The target is a C2 domain-containing protein from Basidiobolus meristosporus CBS 931.73, possibly just one domain of it.

Target sequence: MPRGTLHIFAIEGKNLKNVEFMGKSDPYLVLHLDSANKQQTDSKKDTLNPAWQQRFTFDVYEGNNELQVECLDKERTGKDELIGSISIPLNEVFSSGSEVDKWYPIQDKKGKDAGELHIALKFVQ

Starting nanobody: QVQLQESGGGLVQAGGSLRLSCAASGRTDSIKYIGWFRKAPGKEREFVAAIDRSGGTIYYADSVKGRFAFSRDNAKNTVYLQMNSLKPEDTAVYYCVAEGVESLSPTVVDVTEYWGQGTQVTVSS

Co-folded model of the target and the binder:
């Protein structure tokens, strides 16, 4: 039995790291609470300030204490490129009973600033 | 780790020509793109020309098409930029730039951007 449902509004990105040599990244997000269940946004073409405005829900189980968010650059062929990521602790949204609506900084593989994501979270029991 | 060394800059009158060279060393097998960017004082980098090493496709910025010619000598790990019909607006520091790629997982890569020290090109009227 899940403890409840996490509602996620993946709103937008700002000043995302450009990983394209020529032109701009095609950013999308991959979201998960554990490695078994991943959901993703659409990619937004050729922009460092994407507006996804997509909603997701996850069932929350014991041990699901962080939301993992990876921001990737979509490639037509080959492997996608990492822009940056964040692990968002869920203790605030679990305890508050209300929506947590924030800008979250993300970091690249080397721990450097890679931009920000606008994400709203709400936990429903 | 890739090192890039530019040469061939200088002072030239409008209508003249220069040839830039960029020698790459280190882990050159990881390079996916190599080419030229330029920066004028107070401006962001501007793409000039590059090659995609996987497909051999050469790209040019619209502002230089027909005037600049990109070439390479793979045996020497060197790329060249022949700049003809130079204009005062071509005045800038020209940088050799490479994009190296490393796998993070079967589906995702990390990218690293390498820059040379730059070579000054000054076009007098």
């Amino acid at each position: 039995m899940p403890r409840g449902t996490l509602h996620i509004f993946a709103i937008e990105g700002k000043n995302l790291k450009n990983v394209e040599f020529m032109g701009k990244s095609d950013p999308y997000l991959v979201l998960h609470l554990d490695s078994a269940n991943k959901q993703q946004t659409d990619s937004k073409k050729d922009t460092l300030n994407p507006a996804w405005q997509q909603r997701f829900t996850f069932d929350v189980y014991e041990g699901n204490n962080e939301l993992q968010v990876e921001c990737l650059d979509k490639e037509r062929t080959g492997k996608d490129e990492l822009i940056g990521s964040i692990s968002i602790p869920l203790n605030e949204v679990f305890s508050s009973g209300s929506e947590v609506d924030k800008w979250y900084p993300i970091q690249d593989k080397k721990g450097k600033d890679a931009g920000e994501l606008h994400i709203a979270l709400k936990f429903v029991q | 780790q890739v090192q890039l060394q530019e040469s061939g800059g200088g002072l030239v009158q409008a209508g003249g020509s220069l040839r830039l060279s960029c020698a790459a060393s280190g882990r050159t097998d990881s390079i996916k793109y190599i080419g030229w960017f330029r920066k004028a004082p107070g401006k962001e980098r501007e793409f000039v020309a590059a090659i995609d090493r996987s497909g051999g496709t050469i790209y040019y910025a619209d502002s230089v098409k027909g005037r600049f010619a990109f070439s390479r000598d793979n045996a020497k790990n060197t790329v060249y930029l022949q700049m003809n019909s130079l204009k005062p607006e071509d005045t800038a520091v020209y940088y050799c730039v490479a994009e190296g790629v490393e796998s993070l997982s079967p589906t995702v890569v990390d990218v690293t951007e390498y820059w040379g020290q730059g070579t000054q090109v000054t076009v007098s009227s």

The site combines an exposed loop bearing Phe21 and Met22, strand residues Glu70, Leu72 and Asp80 to Leu82, and loop lysines 38, 79, 109 and 110. Both chains are numbered sequentially, without an antibody scheme. All structures and outcomes here are computed, not measured. Each round makes substitutions in the template, the best nanobody so far, and is judged against it.

Problem: What does S105R do in CDR3?

Solution: It is predicted to bind more tightly and becomes the template. Serine offered a backbone hydrogen bond to the target's Lys79, which the binder's Pro106 now supplies. Arginine reaches the target's Glu70, and that salt bridge probably outweighs the nearby positive charge of Lys38.

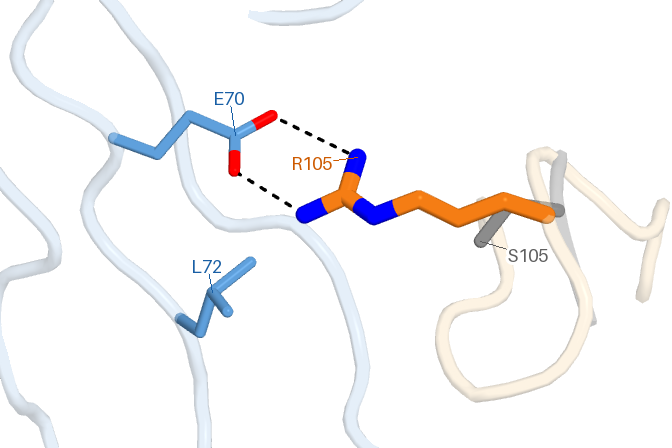
S105R beside target Glu70 and Leu72, with the old side chain gray, the new one orange and target residues blue. In every panel, a dashed line is a polar contact in that particular model; the text follows the consensus of the predictions, so the two can differ.

Problem: How do K32R and Y33I in CDR1 fare with V109A in CDR3?

Solution: They are expected to hurt badly, so the template stays. Previously, Lys32 had no lasting contact, Tyr33 lay against the target's Phe21 and Met22, and Val109 against its Lys79 and Glu81. The variant has no reliable modelled placement, leaving the cause unclear.

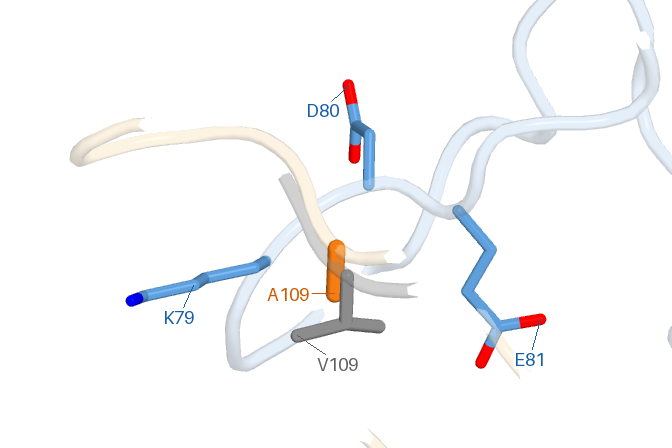
V109A near target Lys79, Asp80 and Glu81.

Problem: What about K32R alone?

Solution: The variant is predicted to bind more weakly and is dropped. Arginine forms a salt bridge with the target's Glu81 that lysine lacked, so the contacts do not explain the result.

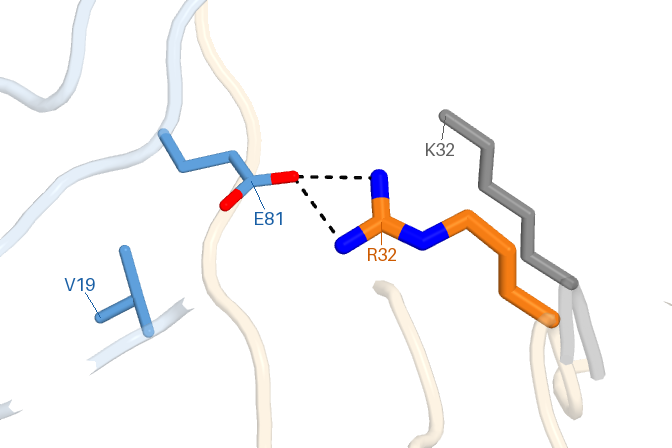
K32R near target Val19 and Glu81.

Problem: What follows from R105E, P106K and V109T in CDR3?

Solution: Much weaker binding is predicted, and the template holds. No dependable pose emerges. Glutamate could repel the target's Glu70, lysine frees a backbone that proline constrained, and threonine adds polarity at a packed position, but these effects cannot be separated.

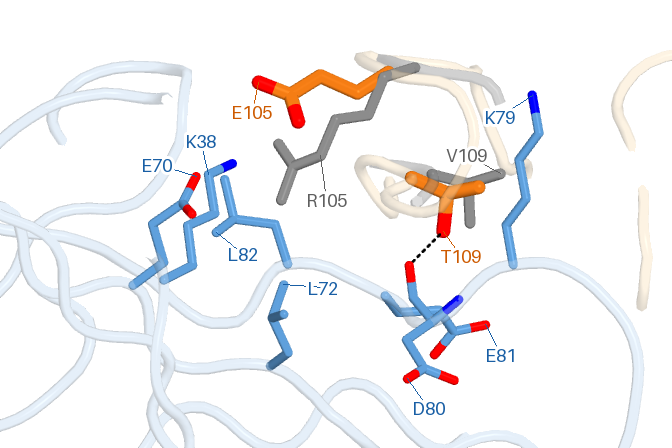
V109T and R105E among target Lys38, Glu70, Leu72 and Lys79 to Leu82.

Problem: How does K32R fare with V109A and the CDR3 substitution E113F?

Solution: The trio is expected to help, and all three enter the template. Glu113 only grazed the target's Phe21, whereas phenylalanine rests against Val19, Glu20 and Phe21, plausibly burying more nonpolar surface. Ala109 gives up valine's contact with the target's Glu81 but keeps the backbone hydrogen bonds to Asp80 and Leu82. Arg32 again pairs with Glu81. No single substitution can claim the gain.

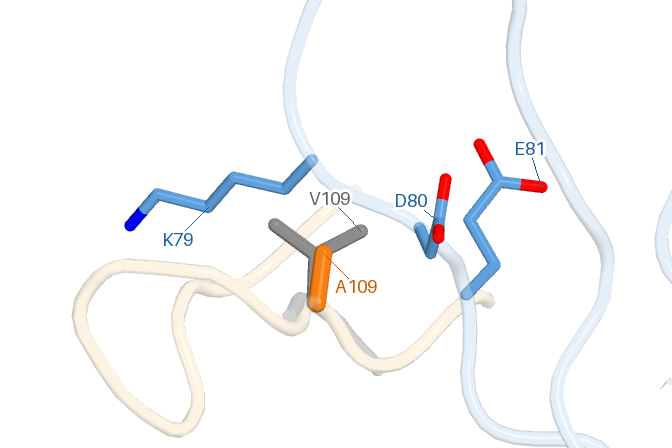
V109A beside target Lys79, Asp80 and Glu81.

Problem: What happens with Y33K in CDR1 plus R105H and D110E in CDR3?

Solution: This design is predicted to bind far more weakly and is discarded. Lys33 keeps tyrosine's contact with the target's Phe21 but loses Met22, and His105 lacks the salt bridge to Glu70. Glu110 still touches the target's Lys109 but brings its negative charge near Asp108. Any of these could contribute.

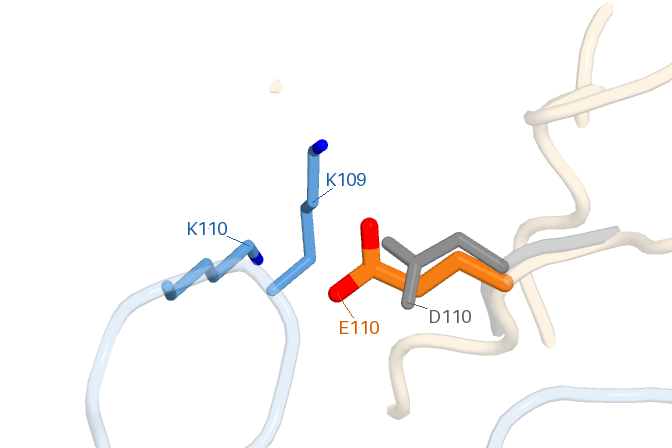
D110E near target Lys109 and Lys110.

Problem: How do R105S, T107S and A109V affect CDR3?

Solution: They are expected to hurt, and none is kept. Ser107 preserves threonine's backbone bond to the target's Asp80, and Val109 regains contact with Glu81. Ser105, however, loses both the Glu70 salt bridge and a backbone bond to Lys79, a plausible cause.

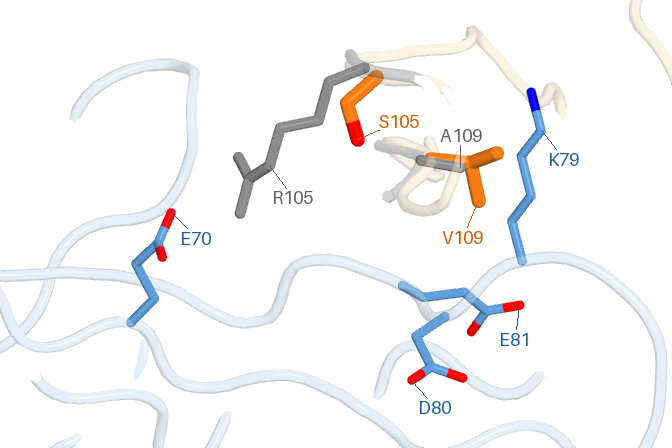
A109V and R105S near target Glu70, Lys79, Asp80 and Glu81.

Problem: What comes of R105G, P106A and D110Y in the same loop?

Solution: Predicted binding weakens, leaving the template unchanged. Tyr110 spreads beyond aspartate's contact with the target's Lys109 to Asp108 and Lys110, while Ala106, like proline, only brushes Lys79. Gly105 cannot pair with Glu70, and the binder's Thr112 loses its hydrogen bond to Lys110. These losses, or a looser loop, may outweigh the added packing.

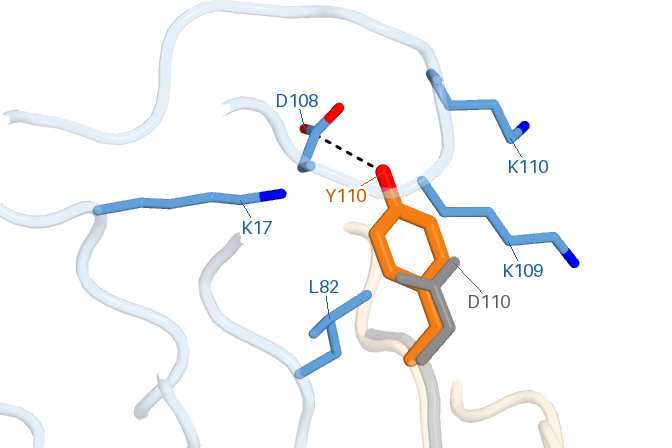
D110Y among target Lys17, Leu82, Asp108, Lys109 and Lys110.

Problem: Where do the CDR3 substitutions V97L, R105Y and F113M lead?

Solution: The result is predicted to bind much more weakly and is set aside. Leu97 touches the target's Phe21 as valine did. Tyr105 forfeits the Glu70 salt bridge, and Met113 keeps Phe21 but loses Val19 and Glu20, so two separate patches probably suffer.

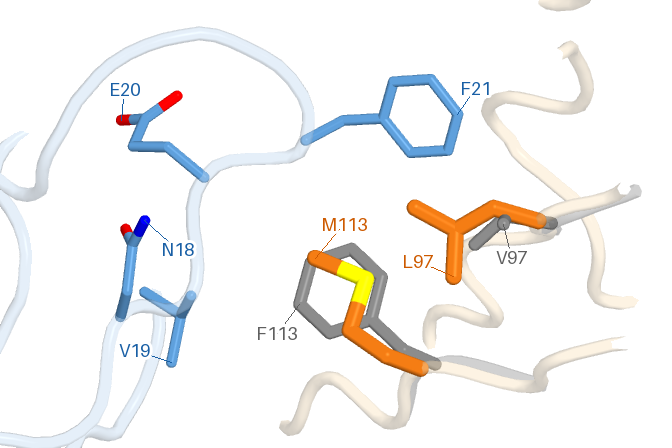
F113M and V97L beside target Asn18, Val19, Glu20 and Phe21.

Problem: What does G100W do in CDR3?

Solution: Predicted binding is about the same, and the template stays. Neither glycine nor tryptophan makes a lasting target contact, which may be why the bulk is tolerated.

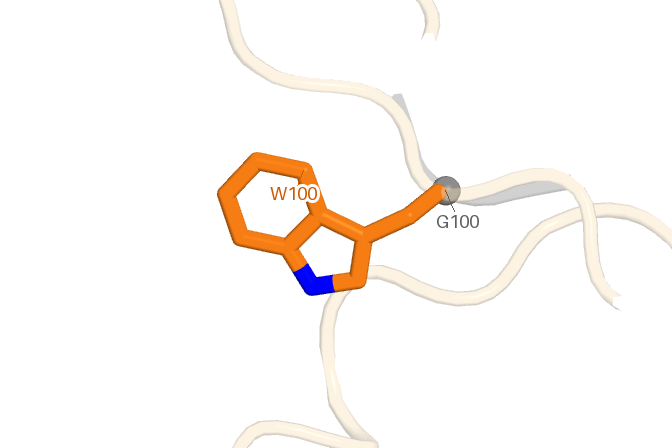
G100W, with no target residue close enough to be drawn.

Problem: How does R105H fare on its own?

Solution: It is expected to hurt greatly, so arginine remains. Histidine keeps the backbone bond to the target's Lys79 but, shorter and mostly uncharged, makes no salt bridge with Glu70. This isolated change supports the value of that pairing, though it does not explain why the serine and glycine variants suffer less.

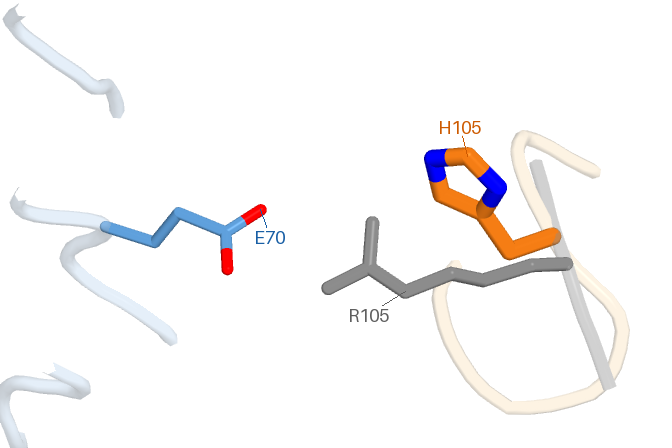
R105H near target Glu70.

Problem: What if Y33I and G100W are combined with S54R in CDR2?

Solution: The combination is predicted to bind more tightly and becomes the template. Ile33 keeps the target's Phe21 but lets go of Met22, and positions 54 and 100 have no stable target contact before or after. The binder's Glu99 no longer lies close to the target's Glu81, which may ease repulsion, but the contacts offer little further explanation. The template now contains all three substitutions from round two, so their effect evidently depends on context.

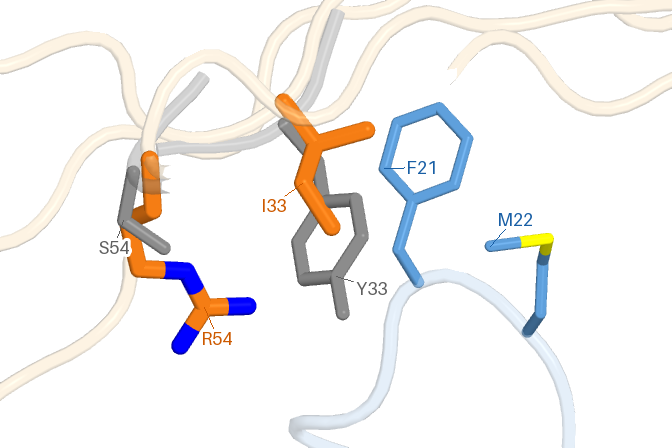
Y33I and S54R, shown with target Phe21 and Met22.

Problem: What is the effect of A109G in CDR3?

Solution: Far weaker binding is predicted, and alanine stays. Ala109 rested on the target's Lys79 and paired its backbone with Asp80 and Leu82, whereas the glycine variant has no trustworthy pose. Glycine can make such bonds, but its flexibility and missing methyl group may destabilize the pairing.

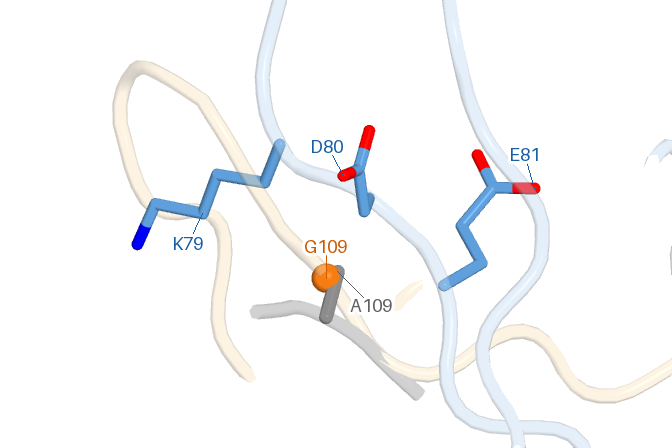
A109G laid onto the earlier design's pose, near target Lys79, Asp80 and Glu81.

Problem: How does F113L fare in CDR3?

Solution: It is expected to hurt severely and is not adopted. Phenylalanine covered the target's Val19, Glu20 and Phe21, while leucine merely skims Asn18, Glu20 and Phe21. Together with the methionine variant, this suggests that a broad, flat ring matters beyond hydrophobicity alone.

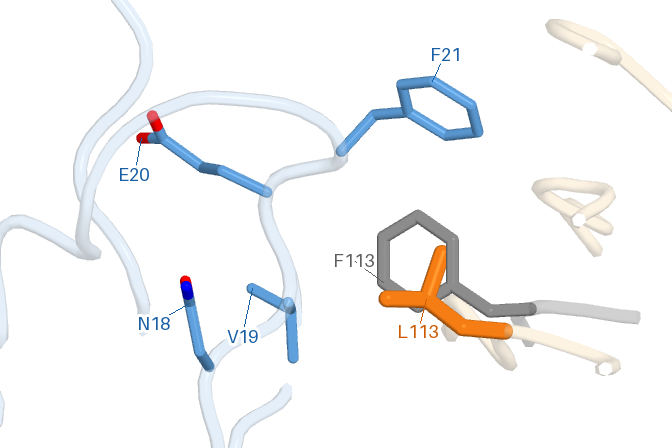
F113L beside target Asn18, Val19, Glu20 and Phe21.

Problem: What does S103T change in CDR3?

Solution: Predicted binding hardly moves, so serine is retained. Threonine trades serine's hydrogen bond with the target's Lys79 for packing against it, and Arg105 loses its backbone bond there. Those bonds appear replaceable.

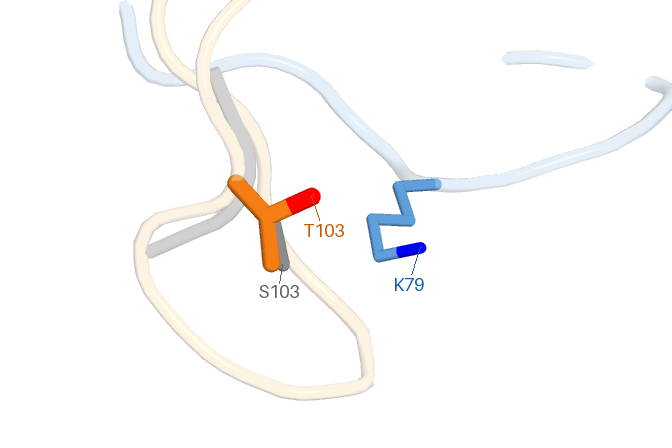
S103T beside target Lys79.

The best design overall comes from round twelve. It carries K32R, Y33I, S54R, G100W, S105R, V109A and E113F, has a confidently modelled interface, and is predicted to bind far more tightly than the start.

Final nanobody: QVQLQESGGGLVQAGGSLRLSCAASGRTDSIRIIGWFRKAPGKEREFVAAIDRRGGTIYYADSVKGRFAFSRDNAKNTVYLQMNSLKPEDTAVYYCVAEWVESLRPTVADVTFYWGQGTQVTVSS

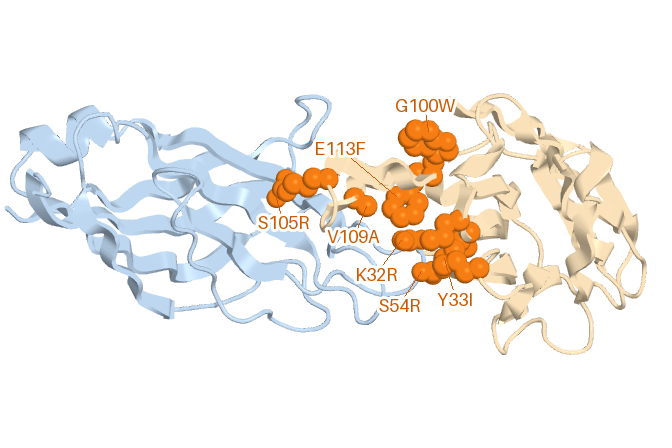
The whole final complex, with the target pale blue, the binder pale orange and side chains that differ from the start as orange spheres.

The predictions favor a binder that surrounds the target's Phe21 and Met22 with nonpolar and aromatic side chains, here including Ile33, Phe37, Phe47, Tyr59 and Val97, and lays Phe113 across the target's Val19 to Phe21. They favor CDR3 backbone pairing with the target's Asp80 and Leu82 through binder positions 107 and 109, with a small nonpolar side chain such as alanine at 109. Arg105 facing the target's Glu70 is the best-supported charge pair. The binder's Glu102 and Asp110 also meet the target's Lys109 and Lys110, though their separate worth is untested.

The predictions argue against replacing Arg105, putting glycine at binder position 109, or swapping the ring at 113 for an aliphatic chain. They also caution against trusting a salt bridge for its own sake: Arg32 pairs with the target's Glu81 yet is expected to hurt when added alone, and enters the best design only alongside other substitutions.